A glycine set into a helix, leaving a gap where a side chain would normally stand, was the most distinctive residue of this site. Around it lay aliphatic residues, an arginine and a neighbouring loop. The target was a bacterial DUF5659 domain-containing protein, and the binder a 125-residue nanobody. Every structure and effect on binding described here was computed, and none has been tested at the bench.

Target sequence: MHPKTYETSDLDLSAVLMTAGVSLLDAYRNGDNRTTFSFDDAQECCEVIRRGYVAGTLSQPSCALLRNLRSLKWRLHQL

Starting nanobody: QVQLVESGGGSVQAGGSLRLSCAASGNTSSLHAMGWFRQGPGKEREGVASIIINLSVSYYTDSVKGRFTISQDNAKNTIYLQMNSLKPEDTAMYFCAGARRGIRWPFDPDEYDYWGRGTQVTVSS

Computed backbone of the complex, before any changes:
Amino acid sequence: MHPKTYETSDLDLSAVLMTAGVSLLDAYRNGDNRTTFSFDDAQECCEVIRRGYVAGTLSQPSCALLRNLRSLKWRLHQL
Amino acid sequence: QVQLVESGGGSVQAGGSLRLSCAASGNTSSLHAMGWFRQGPGKEREGVASIIINLSVSYYTDSVKGRFTISQDNAKNTIYLQMNSLKPEDTAMYFCAGARRGIRWPFDPDEYDYWGRGTQVTVSS
């Protein structure tokens, strides 16, 4: 099986994916001073999560979401 | 080869609560998503809530947000639908559905391979 990854520079979406239980594999800066987050998408579910987030149909625990967002912001300071 | 059995339906006055259960048996390791659909009198079947198995992801239609909660108990191969603040409009046959593959459209019935017989929910004024 070939590993599948899902990449995004959207910090809020990245927190949503983490809160859903999708594993963050890497975070790195591009030459344009943007950070790319790479997620394990072996179950091919990141796109349906993104669609639900954009459409407002996705529901997640607010405390976990905010905690994950804070964790990602800390990681950005270390890059 | 997955069988889905709903329970917990019944009659309740508006403002009341019910909790539906859907027990899955058979080759349950093949399930990637589960959800609840409903069909009211003279209406087409519509999605209500869905969950992706093994992830902390739940989806809700606008008509039930804030009132209904889907949850799962993986040890029992069971999902639940907690229905609070019930309205007469929620009267319907509620169906449990399961998908063998990752879903792309959580409320599209064609994404789901297995269906239960349904459990009736009736909400009176």

Numbering runs sequentially along each chain and follows no antibody scheme. In the starting model, the binder's CDR2 lay across the target's Ala20, Val48, Ile49 and Leu58, with Tyr59 against the helical glycine, Gly52. The binder's Ser58 and framework Tyr60 made backbone hydrogen bonds with the target's Ser59 and Thr57, while CDR3 reached Arg51. Each mutant was built on the best design so far, the incumbent, and compared with it.

The first mutant changed Ile52 to Leu and Tyr59 to Phe, both in CDR2, and scored far above the start. Ile52 had only grazed the target's Cys45 and Val48, whereas leucine settled against Val48 and Ile49. Phenylalanine gave up tyrosine's hydrogen bond to the Val48 backbone, but kept the ring's contacts and added Ile49. In CDR3, Trp105 picked up the target's Ala55, and Arg104 came close to the like charge of Arg51. A better hydrophobic fit around Ile49 seemed the likely gain, though this mutant could not divide the credit. Both mutations were carried forward.

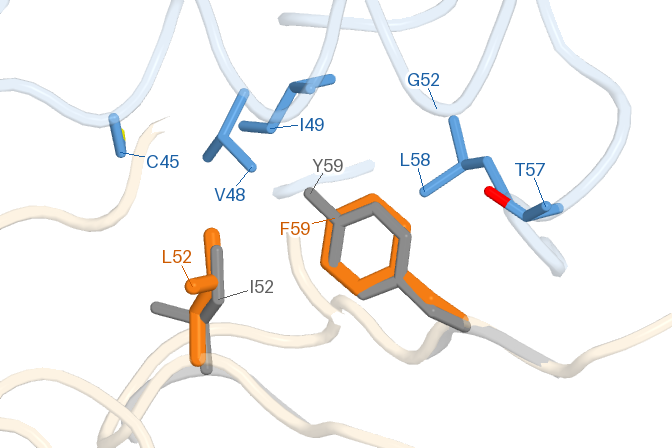
Ile52 to Leu and Tyr59 to Phe beside the target's Val48, Ile49, Gly52 and Leu58, with old side chains gray, new ones orange and target residues blue. Throughout, dashed lines are the polar contacts of just the one model drawn; only those that persist from model to model count as bonds in the text.

Trp105 to Ser with Phe107 to Leu, in CDR3, was predicted to be neutral, and the incumbent stayed. Tryptophan had covered the target's Arg51, Ala55 and Thr57, while serine only brushed Arg51. Leucine took over phenylalanine's contact with Thr57. The binder's Leu52 also lost Ile49, and Phe59 lost Val48. That so much could go without a clear cost suggested that neither CDR3 ring was essential.

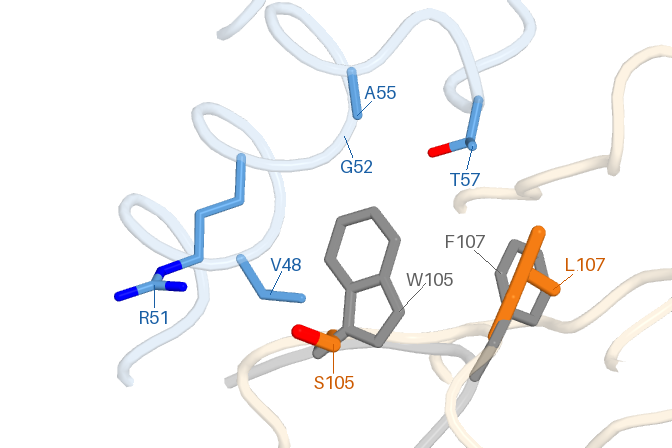
Trp105 to Ser and Phe107 to Leu near the target's Arg51, Ala55 and Thr57.

Ile53 to Met in CDR2, with Arg104 to Lys in CDR3, scored level with the incumbent and was not kept. Neither residue at 53 held a steady contact with the target. Lysine preserved the backbone hydrogen bond from 104 to the target's Arg51, and the close approach of like charges disappeared, with no apparent benefit.

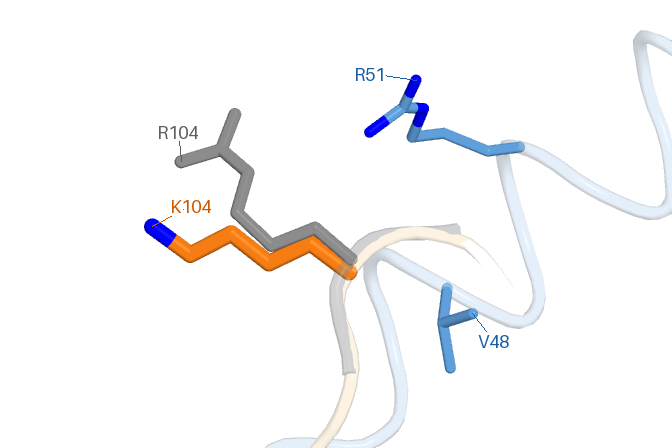
Arg104 to Lys with the target's Val48 and Arg51.

Pro106 to Glu, alone in CDR3, was computed to be favorable and became the incumbent. Proline had been only lightly in touch with the target's Val48, but glutamate formed a hydrogen bond to Thr57. The binder's Arg104 no longer crowded Arg51, and Trp105 let go of Ala55. The new bond was the most direct explanation, although removing proline may also have let the loop relax.

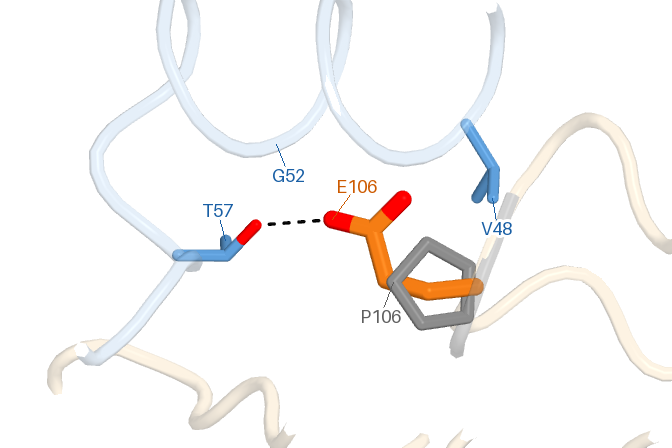
Pro106 to Glu beside the target's Val48, Gly52 and Thr57.

Changing that Glu106 to Lys was expected to hurt badly. The model no longer placed the nanobody reliably, so no new contacts could be read. The mutation replaced a hydrogen-bond acceptor for the target's Thr57 with a donor, and brought positive charge into the neighbourhood of Arg51. Either could have been responsible.

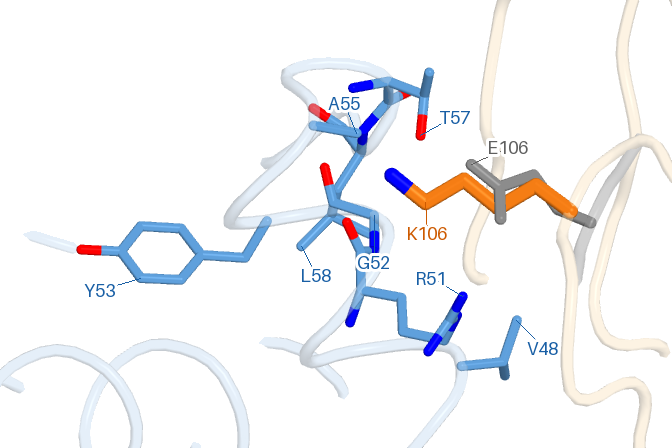
Glu106 to Lys, laid onto the earlier design's pose, near the target's Arg51, Gly52 and Thr57.

His32 to Lys in CDR1, together with Leu52 to Gly, scored far below the incumbent and left the docking uncertain. Histidine had only skimmed the target's Gln43, whereas leucine had covered Val48 and Ile49. Stripping away that hydrophobic side chain was the more obvious suspect, but the lysine could not be cleared.

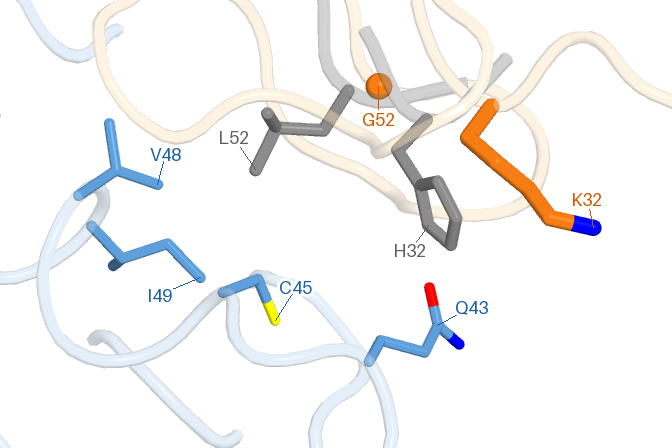
His32 to Lys and Leu52 to Gly with the target's Gln43, Cys45, Val48 and Ile49.

With Phe59 to Ser and Glu106 to Arg, the modelled interaction got much weaker, and again no dependable complex emerged. Serine was too small to replace a ring spanning the target's Val48, Ile49, Gly52, Thr57 and Leu58. Arginine, like lysine before it, reversed the charge of the residue that had bonded to Thr57. Each change was a plausible cause.

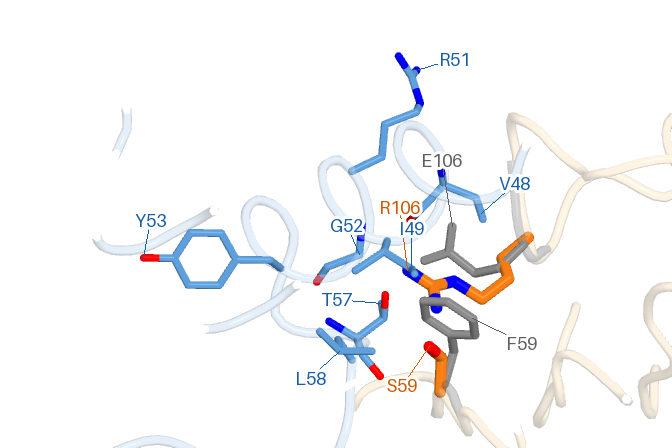
Phe59 to Ser and Glu106 to Arg, laid onto the earlier design's pose, around the target's Ile49, Arg51, Gly52 and Thr57.

Leu52 to His and Trp105 to Tyr were together predicted to be strongly deleterious. Tyrosine lay against the target's Arg51 as tryptophan had. Histidine, however, made only glancing contact with Cys45 and Val48 and none with Ile49, and the binder's Ile103 came off Val48. The contacts pointed toward position 52, where a flat, polar ring probably suited the aliphatic surface poorly.

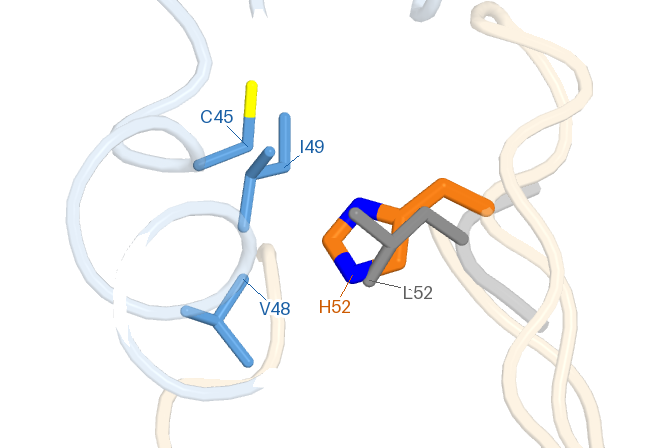
Leu52 to His beside the target's Cys45, Val48 and Ile49.

Leu52 to Ile with Glu106 to Asn was computed to be unfavorable, though less severely. Isoleucine held the target's Ile49 but lost Val48, perhaps because it branches closer to the backbone than leucine. Asparagine rested on Val48 and made no hydrogen bond to Thr57. Both substitutions were conservative, yet each surrendered a contact, and their costs could not be separated.

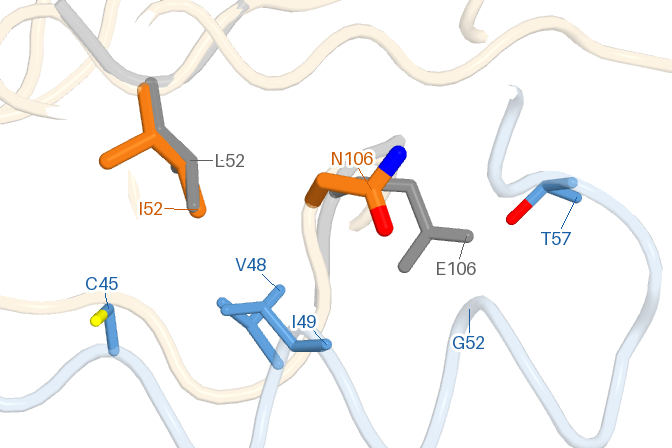
Leu52 to Ile and Glu106 to Asn with the target's Val48, Ile49 and Thr57.

Pairing Leu52 to Gly with Phe59 to Trp was expected to hurt greatly. The model found no convincing placement for the binder. Both side chains that had met the target's Ile49 were altered, one removed and the other enlarged. Since glycine at 52 had already appeared in a poorly scoring mutant, this said little about tryptophan itself.

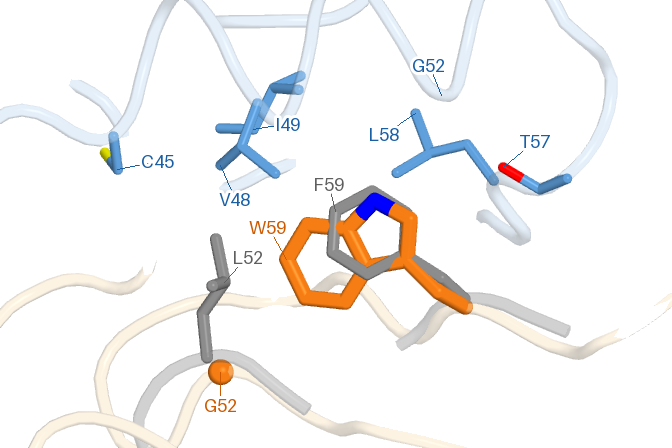
Leu52 to Gly and Phe59 to Trp near the target's Val48, Ile49, Gly52 and Leu58.

Phe59 to Tyr, a reversion made on its own, scored far below the incumbent. The hydroxyl restored the hydrogen bond to the target's Val48 backbone, but the ring lost Ile49. The binder's Ser56 also gained a backbone bond to Ala20, and its Val57 reached Leu58, so extra contacts were no guarantee of a better prediction. A helical carbonyl is usually already hydrogen bonded, and may have offered too little to repay burying a hydroxyl.

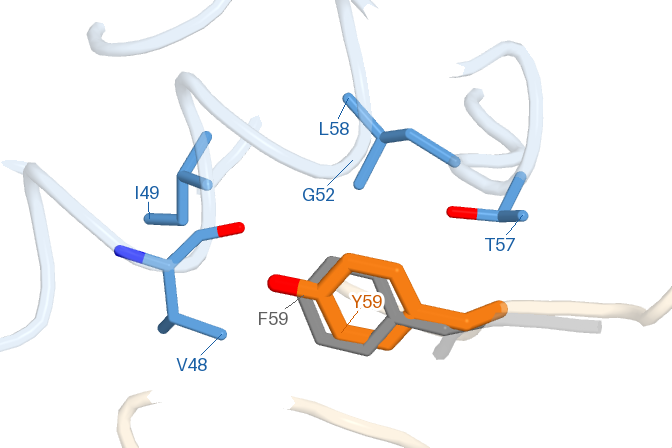
Phe59 to Tyr among the target's Val48, Ile49, Gly52, Thr57 and Leu58.

The modelled interaction also weakened sharply with Phe59 to Met and, in CDR3, Gly102 to Thr. Methionine kept the target's Val48, Thr57 and Leu58 but missed Ile49 and Gly52. Threonine leaned on Glu44, which glycine had scarcely reached, while the binder's Ile103 lost Val48. A flexible chain may have covered the glycine gap less well than a flat ring, or threonine may have distorted CDR3.

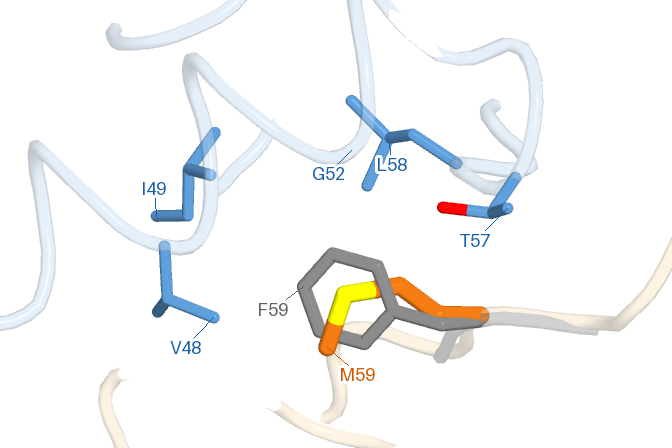
Phe59 to Met against the target's Val48, Ile49, Gly52, Thr57 and Leu58.

Ser58 to Thr in CDR2, combined with Phe59 to Tyr, was computed to be very unfavorable. Threonine kept the backbone hydrogen bond to the target's Ser59. Tyrosine bonded to the backbone of both Val48 and Ile49, but again lost the nonpolar contact with Ile49. Given its result alone, tyrosine was enough to account for the drop.

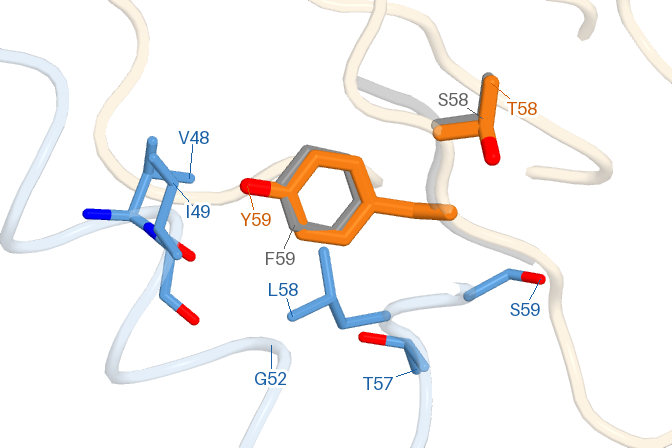
Ser58 to Thr and Phe59 to Tyr with the target's Val48, Ile49 and Ser59.

Val57 to Ile in CDR2 and Phe107 to Arg in CDR3 scored far below the incumbent. Isoleucine extended valine's contact with the target's Ala20 to Ile49 and Leu58, while arginine all but lost phenylalanine's hold on Thr57. Leucine had been tolerated at 107, so the charge may have been the trouble, but crowding at 57 was also possible.

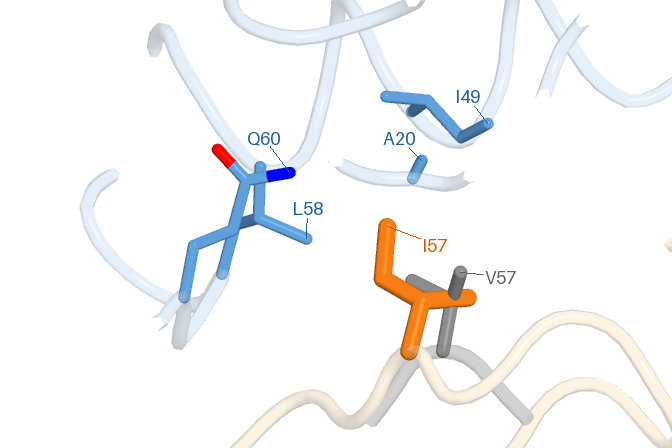
Val57 to Ile near the target's Ala20, Ile49 and Leu58.

Val57 to Lys with Trp105 to Asp was predicted to be highly deleterious, and the binder's position became uncertain. Lysine put a charge where valine had met the target's nonpolar Ala20. Aspartate might in principle have paired with Arg51, where tryptophan had lain, but no reliable structure supported that. The earlier tolerance of serine at 105 made the lysine the likelier problem.

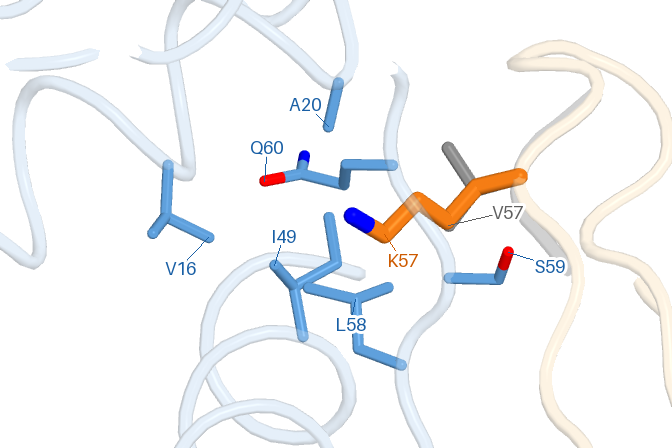
Val57 to Lys, laid onto the earlier design's pose, near the target's Val16, Ala20, Ile49 and Leu58.

Ser58 to Lys with Trp105 to Met was predicted to be strongly beneficial, and this mutant became the incumbent. Lysine kept the backbone bond to the target's Ser59, and methionine lay against Arg51 as tryptophan had. The only other change was that the binder's Leu55 lost Cys45. The contacts did not explain the gain, and neither mutation was tested alone.

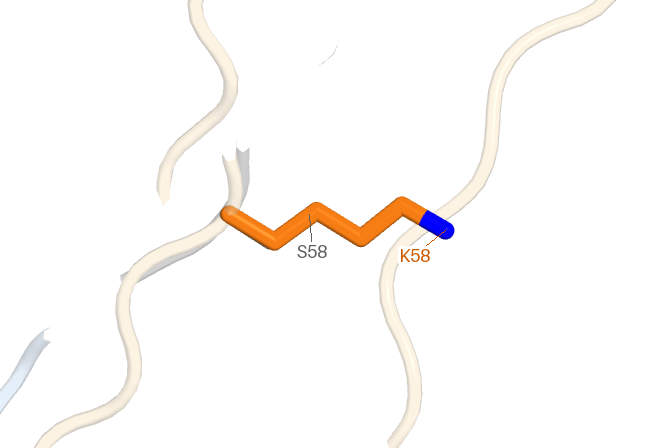
Ser58 to Lys, with no target residue close enough to be drawn.

On this background, Phe59 to Tyr made the modelled interaction much weaker. The hydroxyl bonded to the backbone of the target's Val48 and Ile49, while both the ring and the binder's Leu52 lost their nonpolar contact with Ile49. The same penalty on a different incumbent strengthened the inference that this spot preferred an entirely nonpolar ring.

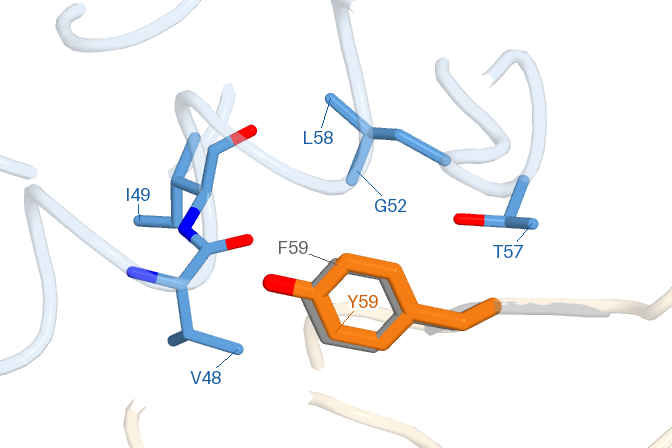
Phe59 to Tyr beside the target's Val48, Ile49, Gly52, Thr57 and Leu58.

The best design overall therefore carried Ile52 to Leu, Ser58 to Lys, Tyr59 to Phe, Trp105 to Met and Pro106 to Glu. It scored far above the start, and its interface was predicted with confidence.

Final nanobody: QVQLVESGGGSVQAGGSLRLSCAASGNTSSLHAMGWFRQGPGKEREGVASILINLSVKFYTDSVKGRFTISQDNAKNTIYLQMNSLKPEDTAMYFCAGARRGIRMEFDPDEYDYWGRGTQVTVSS

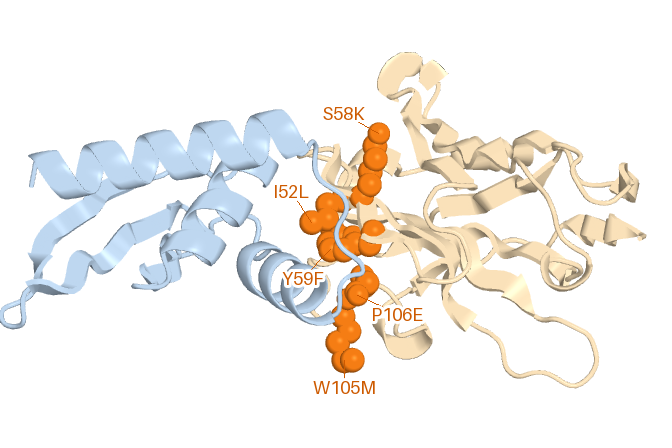
The whole final complex, with the target pale blue, the binder pale orange and the side chains that differ from the start as orange spheres.

Above all, the predictions favored nonpolar cover for the target's Val48, Ile49, Gly52 and Leu58. Phenylalanine at binder position 59 had the firmest support, with leucine at 52 beside it, Ile103 on Val48 and Val57 on Ala20. Along the target's loop, they favored glutamate at 106 to hydrogen bond with Thr57, and a hydrophobic residue at 107. The best model also retained backbone pairing from binder positions 58 and 60 to Ser59 and Thr57, and a bond from framework Lys65 to the Gly56 backbone. Lysine at 58 and methionine at 105, the latter against Arg51, were favored as a pair.

The clearest things to avoid, on these predictions, were a tyrosine at 59, despite its hydrogen bonds, and a positive charge at 106. Glycine or histidine at 52, serine, methionine or tryptophan at 59, isoleucine or lysine at 57 and arginine at 107 also appeared only in poorly scoring mutants, but always alongside a second mutation, so those warnings were less certain.